# Designing a minibinder against Syntrophothermus YedF

An arginine on one of the target's helices stood out at this site, ringed by the binder's isoleucines, a tyrosine and a glutamate. The target was the sulfurtransferase-like selenium metabolism protein YedF from Syntrophothermus, possibly just one domain of it, and the binder was a helical protein of 93 residues.

Target sequence: MERIVDARDLSGVLTPSLSPVEQAVLLVTGRTLGRGEEDLGKKLMRSFLFNLSQREGVVKTIVLINSGVLLAIEGSDVVEYLMTLERSGVEVLSCNACLDYYRVREKLMVGTVTNMYNVIDLLANAYKVITV

Starting binder: GKYLSFEEFVEIIEKMSINELSKLFRELLRVVILLMKETGDIDEKEYREVNRIRKEANKYPDNPEVMRKVLKELFPVYLVARERAERKKRASQ

The two are predicted to dock like this:
């Protein structure tokens, strides 16, 4: 007789046949893509997320930290791209401490709030991490 | 594999730490969305319920009692989505 004895066994029992293995985790460390000119970096991030939202199976999870959490807030130019990704099955996560720093938790329009402990766990267990 | 009943699910989450509850919520939420997508266009009424539950979790992300509450609200949504997906698979065989 098989038994489920703790939380660590649940992910396999819930939906092992639905979860694609080996998709990337995308770590977004700021509101701009790359370092340099801010206006260019904002345009590049917009283009990156738009194009990402038009493809399936590229990433499993998007983690937003630091100023990257501002991408998921009311009024963001890219919120609709993140919503498209979420509806396609991509997990969108925002760092709780970062949202608190900017005082924008109430303005979060897409995704789920997470903490640094869970971010570390996610990154350490990821097949691949893409950092932007 | 074997499916969990609601009662078994409730027993399991009572023993979980806040970090385990948070991880399970994220995983179950993703599974629900994938199941809804698998059966066709996502039903907007069901998606609004998922969003309501997500917003509640986002207000108190470090509170284990709130996380257990939202998990108990999400699990029935999962059960419905799972049954619909299985019915569709049988109909296509």
């Amino acid at each position: 007789m098989e038994r489920i004895v703790d939380a660590r066994d649940l992910s396999g029992v819930l939906t092992p046949s639905l979860s694609p293995v080996e998709q990337a985790v995308l770590l977004v460390t700021g509101r701009t893509l790359g370092r340099g000119e801010e206006d260019l970096g904002k345009k590049l991030m917009r283009s990156f997320l738009f194009n990402l939202s038009q493809r399936e199976g590229v990433v499993k999870t998007i983690v937003l930290i630091n100023s990257g959490v501002l991408l998921a807030i009311e009024g963001s130019d890219v919120v609709e791209y993140l919503m498209t990704l979420e509806r396609s099955g991509v997990e969108v996560l925002s760092c709780n401490a970062c949202l608190d720093y900017y005082r924008v938790r109430e303005k979060l329009m897409v995704g789920t709030v997470t903490n640094m402990y869970n971010v570390i766990d996610l990154l350490a267990n990821a097949y691949k991490v893409i950092t932007v | 594999g074997k499916y969990l009943s609601f009662e078994e699910f409730v027993e399991i989450i009572e023993k979980m730490s806040i970090n385990e509850l948070s991880k399970l919520f994220r995983e179950l939420l993703r599974v629900v969305i994938l199941l809804m997508k698998e059966t066709g266009d996502i039903d907007e009424k069901e998606y609004r319920e998922v969003n309501r539950i997500r917003k509640e979790a986002n207000k108190y992300p470090d509170n284990p009692e709130v996380m257990r509450k939202v998990l108990k609200e999400l699990f029935p949504v999962y059960l419905v989505a799972r049954e619909r997906a299985e019915r569709k698979k049988r109909a296509s065989q």

All structures and outcomes here were computed from modelled interfaces, and none was measured.

That arginine was target Arg87. The binder's second helix ran from target Tyr117 past Leu10 and Leu14 to Arg87, while its third helix met target Glu86 and the stretch from Gly111 to Val113. Each variant was built on, and compared with, the best design so far, called the reference. Substitutions always refer to the binder.

## Lys23→Arg + Ile33→Asn + Pro61→Val

Lys23 formed a salt bridge with target Asp121, Ile33 leaned on target Arg87, and Pro61 met target Val113. The variant came out behind in the prediction. Asn33 and Val61 kept those partners, but Arg23 only grazed Asp121. The binder also lost its Glu44 bridge to Arg87 and its Tyr47 hydrogen bond to target Glu86, so a weakened polar network may have been the cost.

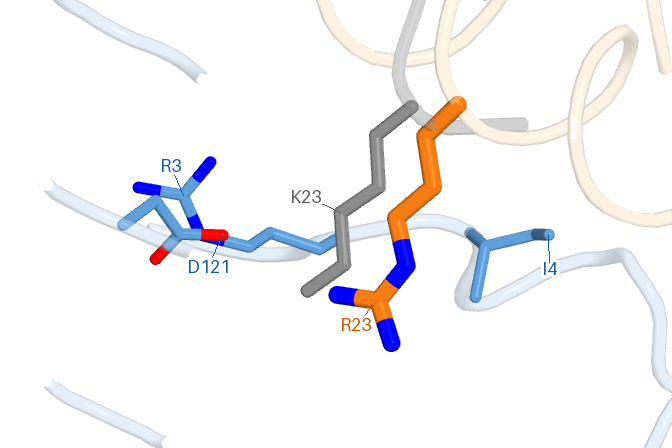
Lys23→Arg near target Arg3, Ile4 and Asp121, with the old side chain gray, the new one orange and target residues blue. Throughout, dashed lines are the polar contacts of just the one model drawn; the text follows the consensus of the predictions, so the two can differ.

## Glu11→Arg

Glu11, in the first helix, had no lasting contact with the target. Reversing its charge left the prediction about level, and the reference stayed. Arg11 found no partner either, which probably explained the indifference.

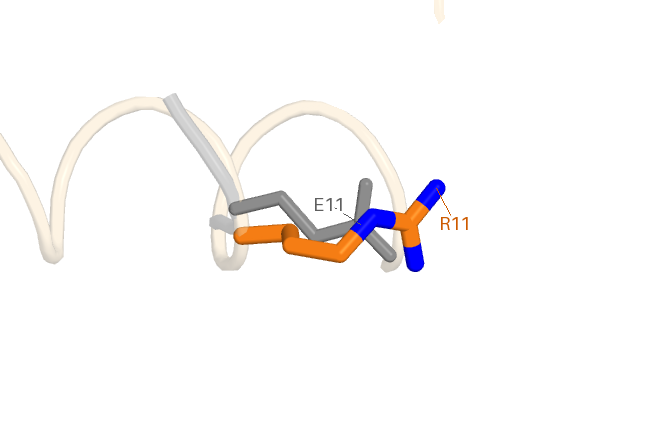
Glu11→Arg, with no target residue near enough to draw.

## Tyr47→Leu

Tyr47, in the third helix, hydrogen-bonded to target Glu86 and lay against target Arg87. Leucine came out behind in the prediction. It held neither contact, and the binder's Glu44 lost its bridge to Arg87. The longer aromatic side chain had probably helped position the arginine for that pairing.

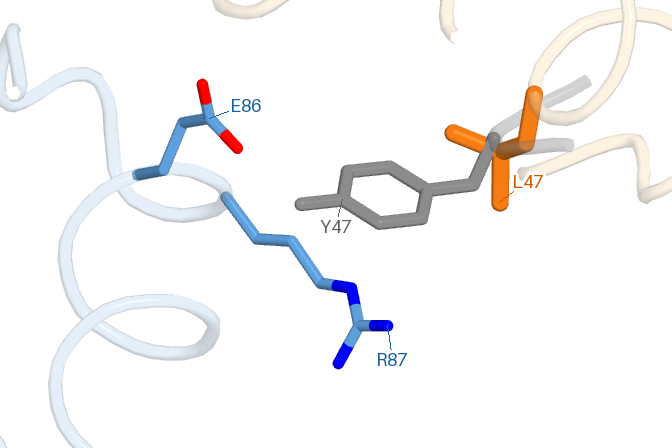
Tyr47→Leu beside target Glu86 and Arg87.

## Asn19→Asp

Asn19 rested against target Tyr117 near the start of the second helix. The prediction put aspartate behind. Asp19 had no stable contact, and binder Lys23 lost its bridge to target Asp121. Since the shape hardly changed, the likely problem was a new negative charge near an already acidic spot.

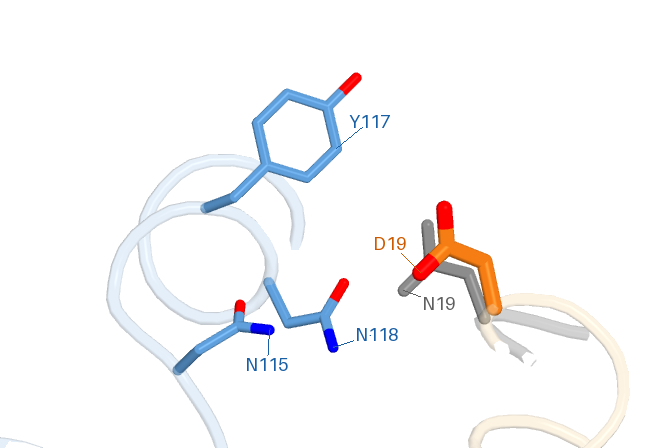
Asn19→Asp near target Asn115, Tyr117 and Asn118.

## Glu27→Lys

Glu27, midway along the second helix, just brushed target Ser11. This charge reversal came out behind in the prediction. Lys27 reached target Ala7, and binder Arg54 picked up target Val110, so the contacts did not explain the setback.

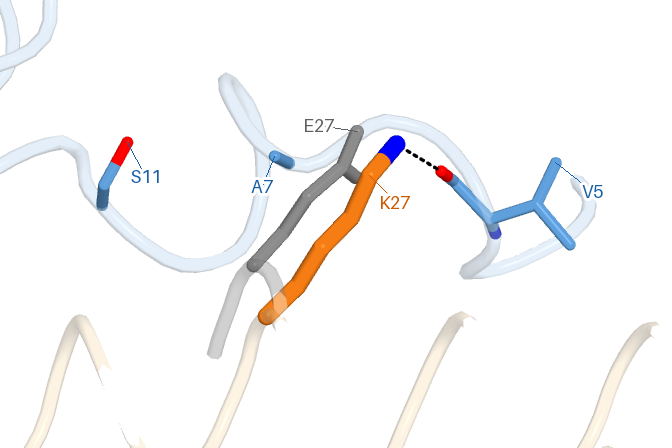
Glu27→Lys near target Val5, Ala7 and Ser11.

## Lys2→Tyr + Val31→Thr + Lys37→Glu + Tyr47→Leu

Lys2 skimmed target Val13, and Val31 sat against target Thr15. Lys37 bridged to target Glu56 and hydrogen-bonded to the target's Ser88 backbone, while Tyr47 held target Glu86 and Arg87. Together the substitutions came out behind in the prediction.

Tyr2 and Leu47 had no firm partners, and Thr31 made only glancing contacts. Glu37 lay against Arg87 without either of the lysine's polar bonds, as might be expected of an acid replacing a glutamate's partner. Leu47 had already hurt alone, so the others' share was unclear.

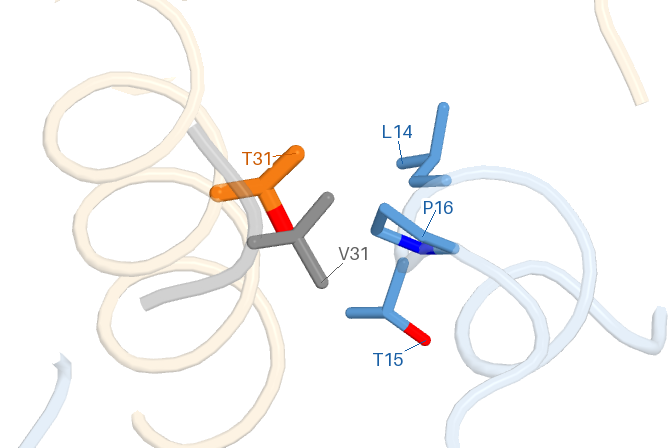
Val31→Thr beside target Leu14, Thr15 and Pro16.

## Met16→Val + Ile33→Arg + Leu34→His + Leu35→Tyr

These hydrophobic residues touched target Ala7, Arg87, Gly89 and Leu18, respectively. In the prediction, the variant came out far behind. Val16 lost contact, His34 moved to Leu18, and Tyr35 moved to target Thr15. Arg33 gained a bridge to target Glu86, but binder Glu44 lost its bridge to Arg87. Larger or more polar groups probably disturbed a closely fitted stretch of helix.

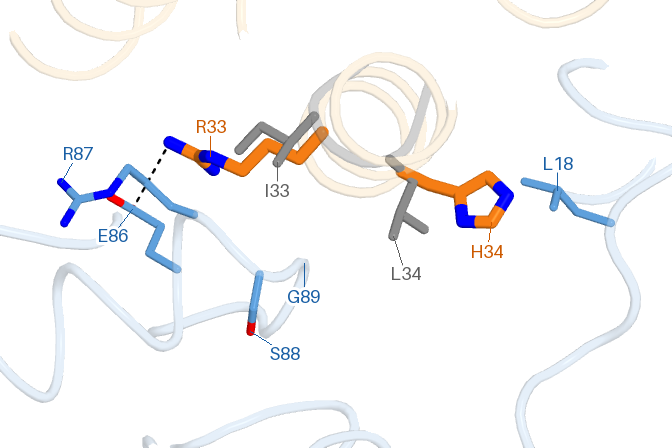
Ile33→Arg + Leu34→His near target Leu18, Glu86, Arg87, Ser88 and Gly89.

## Leu4→His + Ser22→Leu + Lys37→Val + Asp62→Tyr

Leu4 covered target Leu10, and Lys37 held target Glu56 and Ser88. Ser22 lightly touched target Asn118, as Asp62 did target Asn96 and Asn115. The combination finished far behind in the prediction.

The binder shifted on the target. Tyr62 settled against its two asparagines, but Leu22 made only faint contacts, His4 let go, and Val37 met target Arg87 instead. Losing both a hydrophobic contact and the lysine's bonds plausibly loosened the pose.

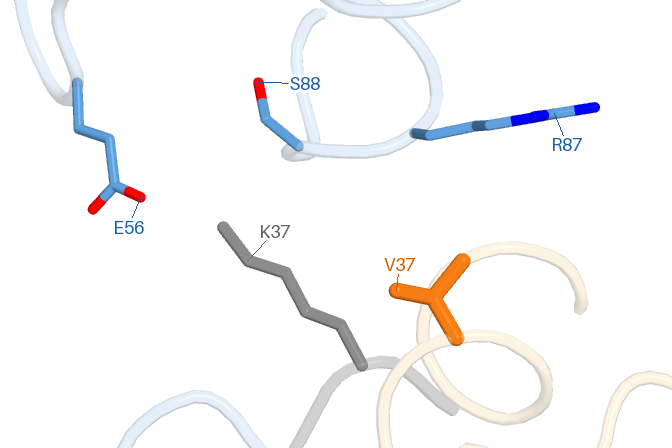
Lys37→Val near target Glu56, Arg87 and Ser88.

## Arg30→Tyr + Lys37→Arg + Arg54→Ser + Asn58→Phe

Each original residue hydrogen-bonded or paired with the target: Arg30 with the Gly89 backbone, Lys37 with Glu56 and Ser88, Arg54 with Glu86, and Asn58 with the Gly111 and Val113 backbones. This variant came out far behind in the prediction. The model could not place it reliably, so no new contacts could be read. Changing polar anchors on both helices at once was the likely cause.

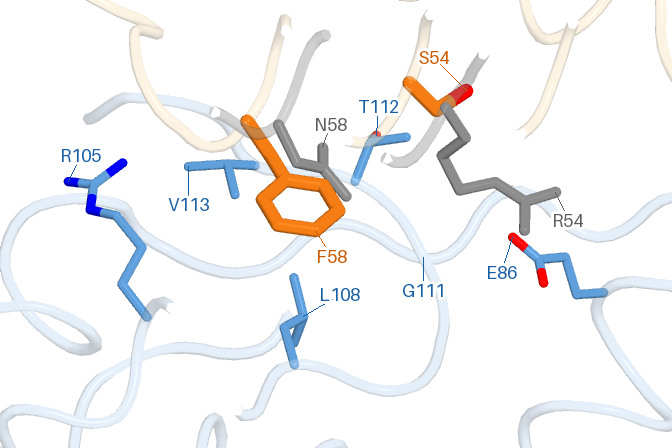
Asn58→Phe + Arg54→Ser with target Glu86, Arg105, Leu108, Gly111, Thr112 and Val113.

## Glu27→Leu + Leu28→Met + Leu71→Phe

Glu27 grazed target Ser11, Leu28 lay on target Leu14, and Leu71 in the fourth helix made no sustained target contact. The prediction placed the trio behind. Leu27 nestled against Ser11 and Leu14, but Met28 lost its hold, and binder Lys37 lost its bond to the target's Ser88 backbone. Phe71 remained off the interface, though its bulk might have altered the binder's own packing.

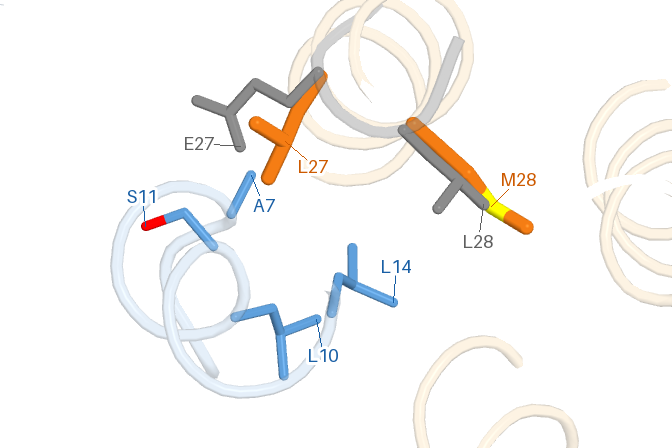
Glu27→Leu + Leu28→Met facing target Ala7, Leu10, Ser11 and Leu14.

## Arg26→Leu + Val31→Ala + Arg54→Trp

Arg26 bridged to target Glu91 and touched target Leu93, Val31 met target Thr15, and Arg54 bridged to target Glu86. The result was far behind in the prediction.

Leu26 contacted target Leu93 and Thr112, Ala31 met target Leu14, and Trp54 hydrogen-bonded to target Gly111 and Thr112. However, the pose moved, both arginine bridges vanished, and binder Lys37 and Glu44 lost theirs too. The new contacts apparently could not replace so much charge pairing.

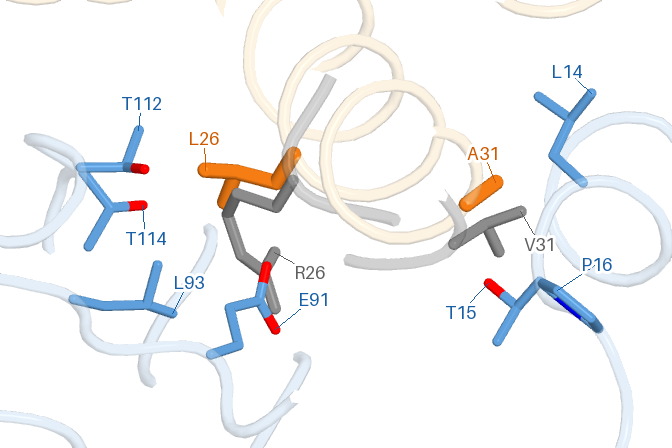
Arg26→Leu + Val31→Ala near target Leu14, Thr15, Pro16, Glu91, Leu93, Thr112 and Thr114.

## Ser22→Ile

Ser22, in the second helix, made only slight contact with target Asn118. Isoleucine came out ahead in the prediction and was carried forward in the new reference. Ile22 fitted against Asn118, while hydrogen bonds appeared from binder Asn19 to Asn118 and from binder Asp62 to target Asn115. The branched side chain probably filled spare room and steadied its polar neighbors.

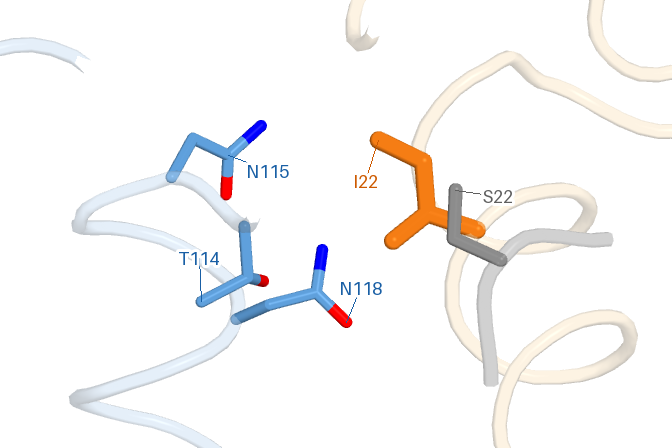
Ser22→Ile beside target Thr114, Asn115 and Asn118.

## Lys23→Arg + Arg26→Ser + Pro61→Val

Lys23 paired with target Asp121, Arg26 paired with target Glu91, and Pro61 touched target Val113. With these substitutions the design came out ahead in the prediction, and all three entered the reference.

Arg23 took over the Glu91 bridge and touched target Leu122, despite lying near the positive target Lys60. Ser26 hydrogen-bonded to Glu91, Val61 kept Val113, and Ile22 eased away from target Asn118. Arg23 and Val61 had also been in the first variant, where Arg26 still occupied Glu91. Shortening residue 26 may have made room for Arg23, although the variants differed at 22 and 33 too.

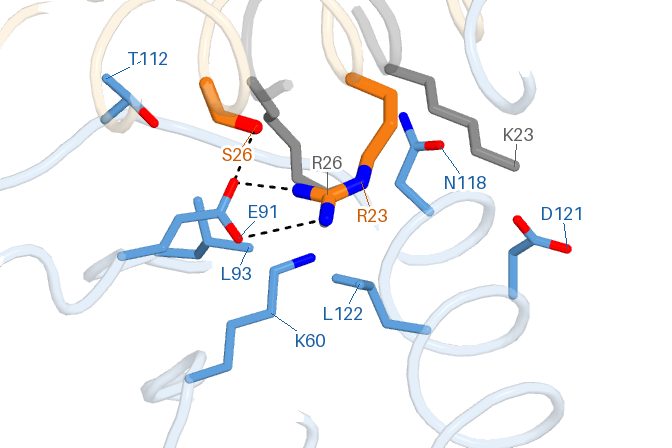
Lys23→Arg + Arg26→Ser among target Lys60, Glu91, Leu93, Thr112, Asn118, Asp121 and Leu122.

## Ile12→Leu + Asn19→Ser + Arg23→Asn + Arg54→His

Ile12 touched target Val5 and Leu10, and Asn19 engaged target Asn115, Tyr117 and Asn118. Arg23 and Arg54 bridged to target Glu91 and Glu86, respectively. The prediction left this variant far behind.

Ser19 preserved the asparagine's contacts, while Leu12 kept only Val5. Asn23 merely skimmed Asn118, and His54 hydrogen-bonded to target Gly111 and Thr112 without bridging to Glu86. Binder Ile42 and Glu44 also released target Arg87. Losing the two positive charges seemed the likeliest cause.

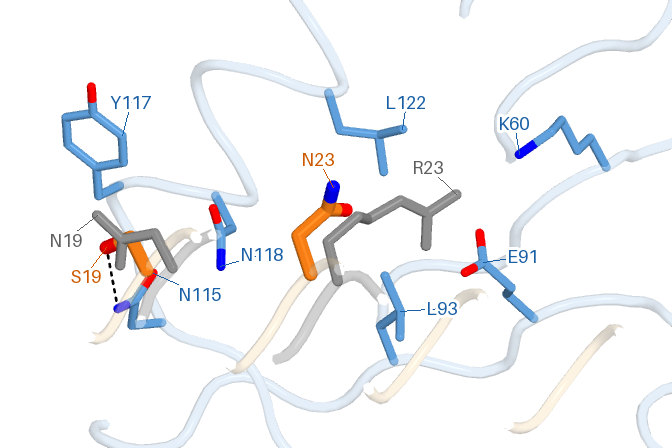
Asn19→Ser + Arg23→Asn near target Lys60, Glu91, Leu93, Asn115, Tyr117, Asn118 and Leu122.

## Ser92→Ala

Ser92 sat at the binder's C-terminal end with no regular target partner. Alanine came out about even in the prediction and was not kept. It made no contact either, and although binder Val31 slipped off target Thr15, the position seemed to matter little.

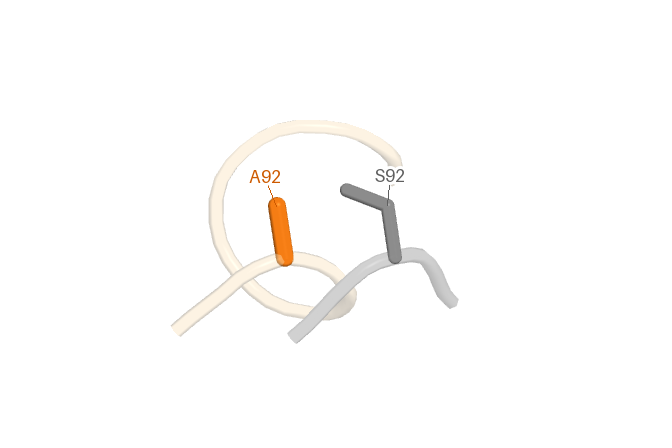
Ser92→Ala, with no target residue within drawing range.

## Val31→Thr + Asp41→Lys + Tyr78→Gln

Val31 touched target Thr15, and Tyr78 in the fourth helix lay against target Leu14. Asp41, in a loop, had no settled contact. The set came out far behind in the prediction, with no trustworthy pose to inspect. Making the cover over Leu14 and Thr15 more polar was a plausible cause, though the charge reversal at 41 could have contributed.

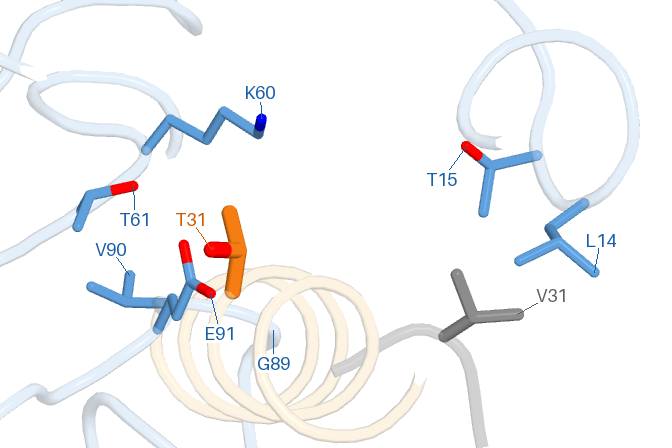
Val31→Thr laid onto the reference's pose, with target Leu14, Thr15, Lys60, Thr61, Gly89, Val90 and Glu91.

## Leu4→Phe + Ile22→Ser + Asn58→Leu

Leu4 brushed target Leu10 and Val13, and Ile22 lay loosely along target Val113 to Asn115 and Asn118. Asn58 hydrogen-bonded to target Arg105 and the Gly111 and Val113 backbones. This design landed far behind in the prediction.

Phe4 made fuller contact with Leu10 and Val13, while Ser22 stayed marginal. Leu58 touched target Leu108 and Thr112 but made none of those hydrogen bonds. A leucine side chain cannot satisfy exposed backbone groups, which probably added to the cost of undoing the earlier gain at 22.

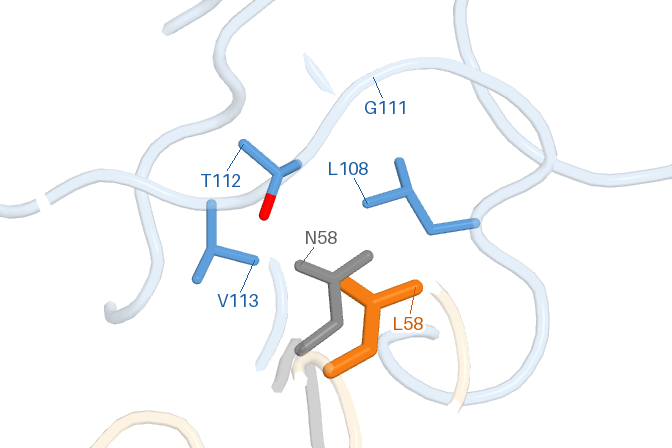
Asn58→Leu beside target Leu108, Gly111, Thr112 and Val113.

## Glu27→Leu + Leu28→Met + Arg54→Lys + Asp62→Glu

Glu27 lay lightly against target Ala7, Ser11 and Glu91, and Leu28 touched target Leu14. Arg54 held target Glu86 and the Gly111 backbone, while Asp62 hydrogen-bonded to target Asn96. The variant came out ahead in the prediction and became the reference.

Leu27 covered target Ala7, Arg8 and Ser11, Met28 kept Leu14, and Lys54 preserved the Glu86 bridge. The longer Glu62 retained Asn96 and added a bridge to target Arg105, despite the nearby target Asp100. Better packing and the extra bridge probably helped, but no substitution was isolated. Leu27 and Met28 had fallen behind alongside Phe71 on the starting design, so their context appeared to matter.

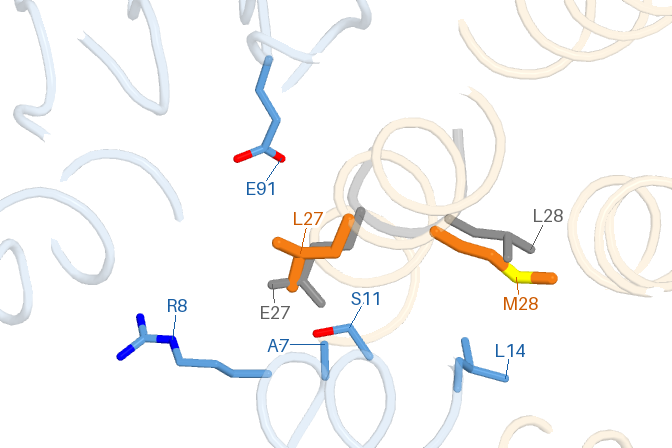
Glu27→Leu + Leu28→Met facing target Ala7, Arg8, Ser11, Leu14 and Glu91.

## What the target wanted from a binder

The best design overall carried Ser22→Ile + Lys23→Arg + Arg26→Ser + Glu27→Leu + Leu28→Met + Arg54→Lys + Pro61→Val + Asp62→Glu. It came out far ahead of the start in the prediction, with a confidently modelled interface.

Final binder: GKYLSFEEFVEIIEKMSINELIRLFSLMLRVVILLMKETGDIDEKEYREVNRIKKEANKYVENPEVMRKVLKELFPVYLVARERAERKKRASQ

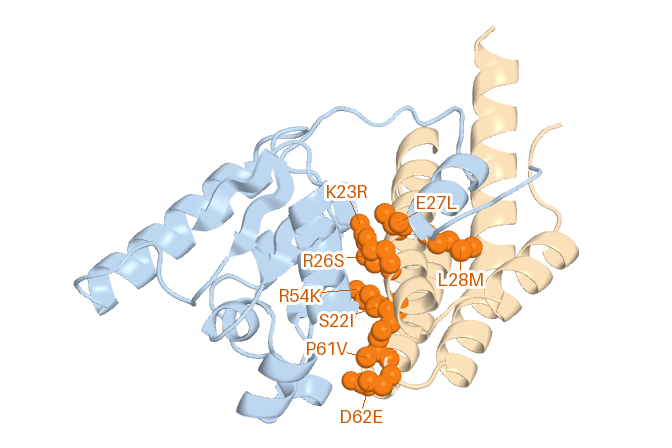
The final complex, with the target pale blue, the binder pale orange and side chains that differ from the start as orange spheres.

The predictions favored hydrophobic cover over target Ala7, Leu10, Leu14, Thr15 and Leu18, supplied by binder positions 9, 12, 24, 27, 28, 31, 35 and 78. They also favored isoleucine over serine at 22, the only gain traced to a single substitution.

Around that cover, they favored matched charges: binder Arg23, Lys37 and Lys54 facing target Glu91, Glu56 and Glu86, and binder Glu44 and Glu62 facing target Arg87 and Arg105. Binder Tyr47, Ile33 and Ile42 enclosed Arg87. Neutral hydrogen-bonding residues suited binder positions 19, 26 and 58, with Asn58 engaging the target's backbone at Gly111 and Val113.

Taken singly, Asp19, Lys27 and Leu47 were each disfavored. Evidence from combined substitutions also argued against removing the positive charge at 23, 37 or 54, placing a hydrophobic residue at 58, or making 31 and 78 more polar. Changes at 11 and 92, away from the interface, made no appreciable difference to the prediction.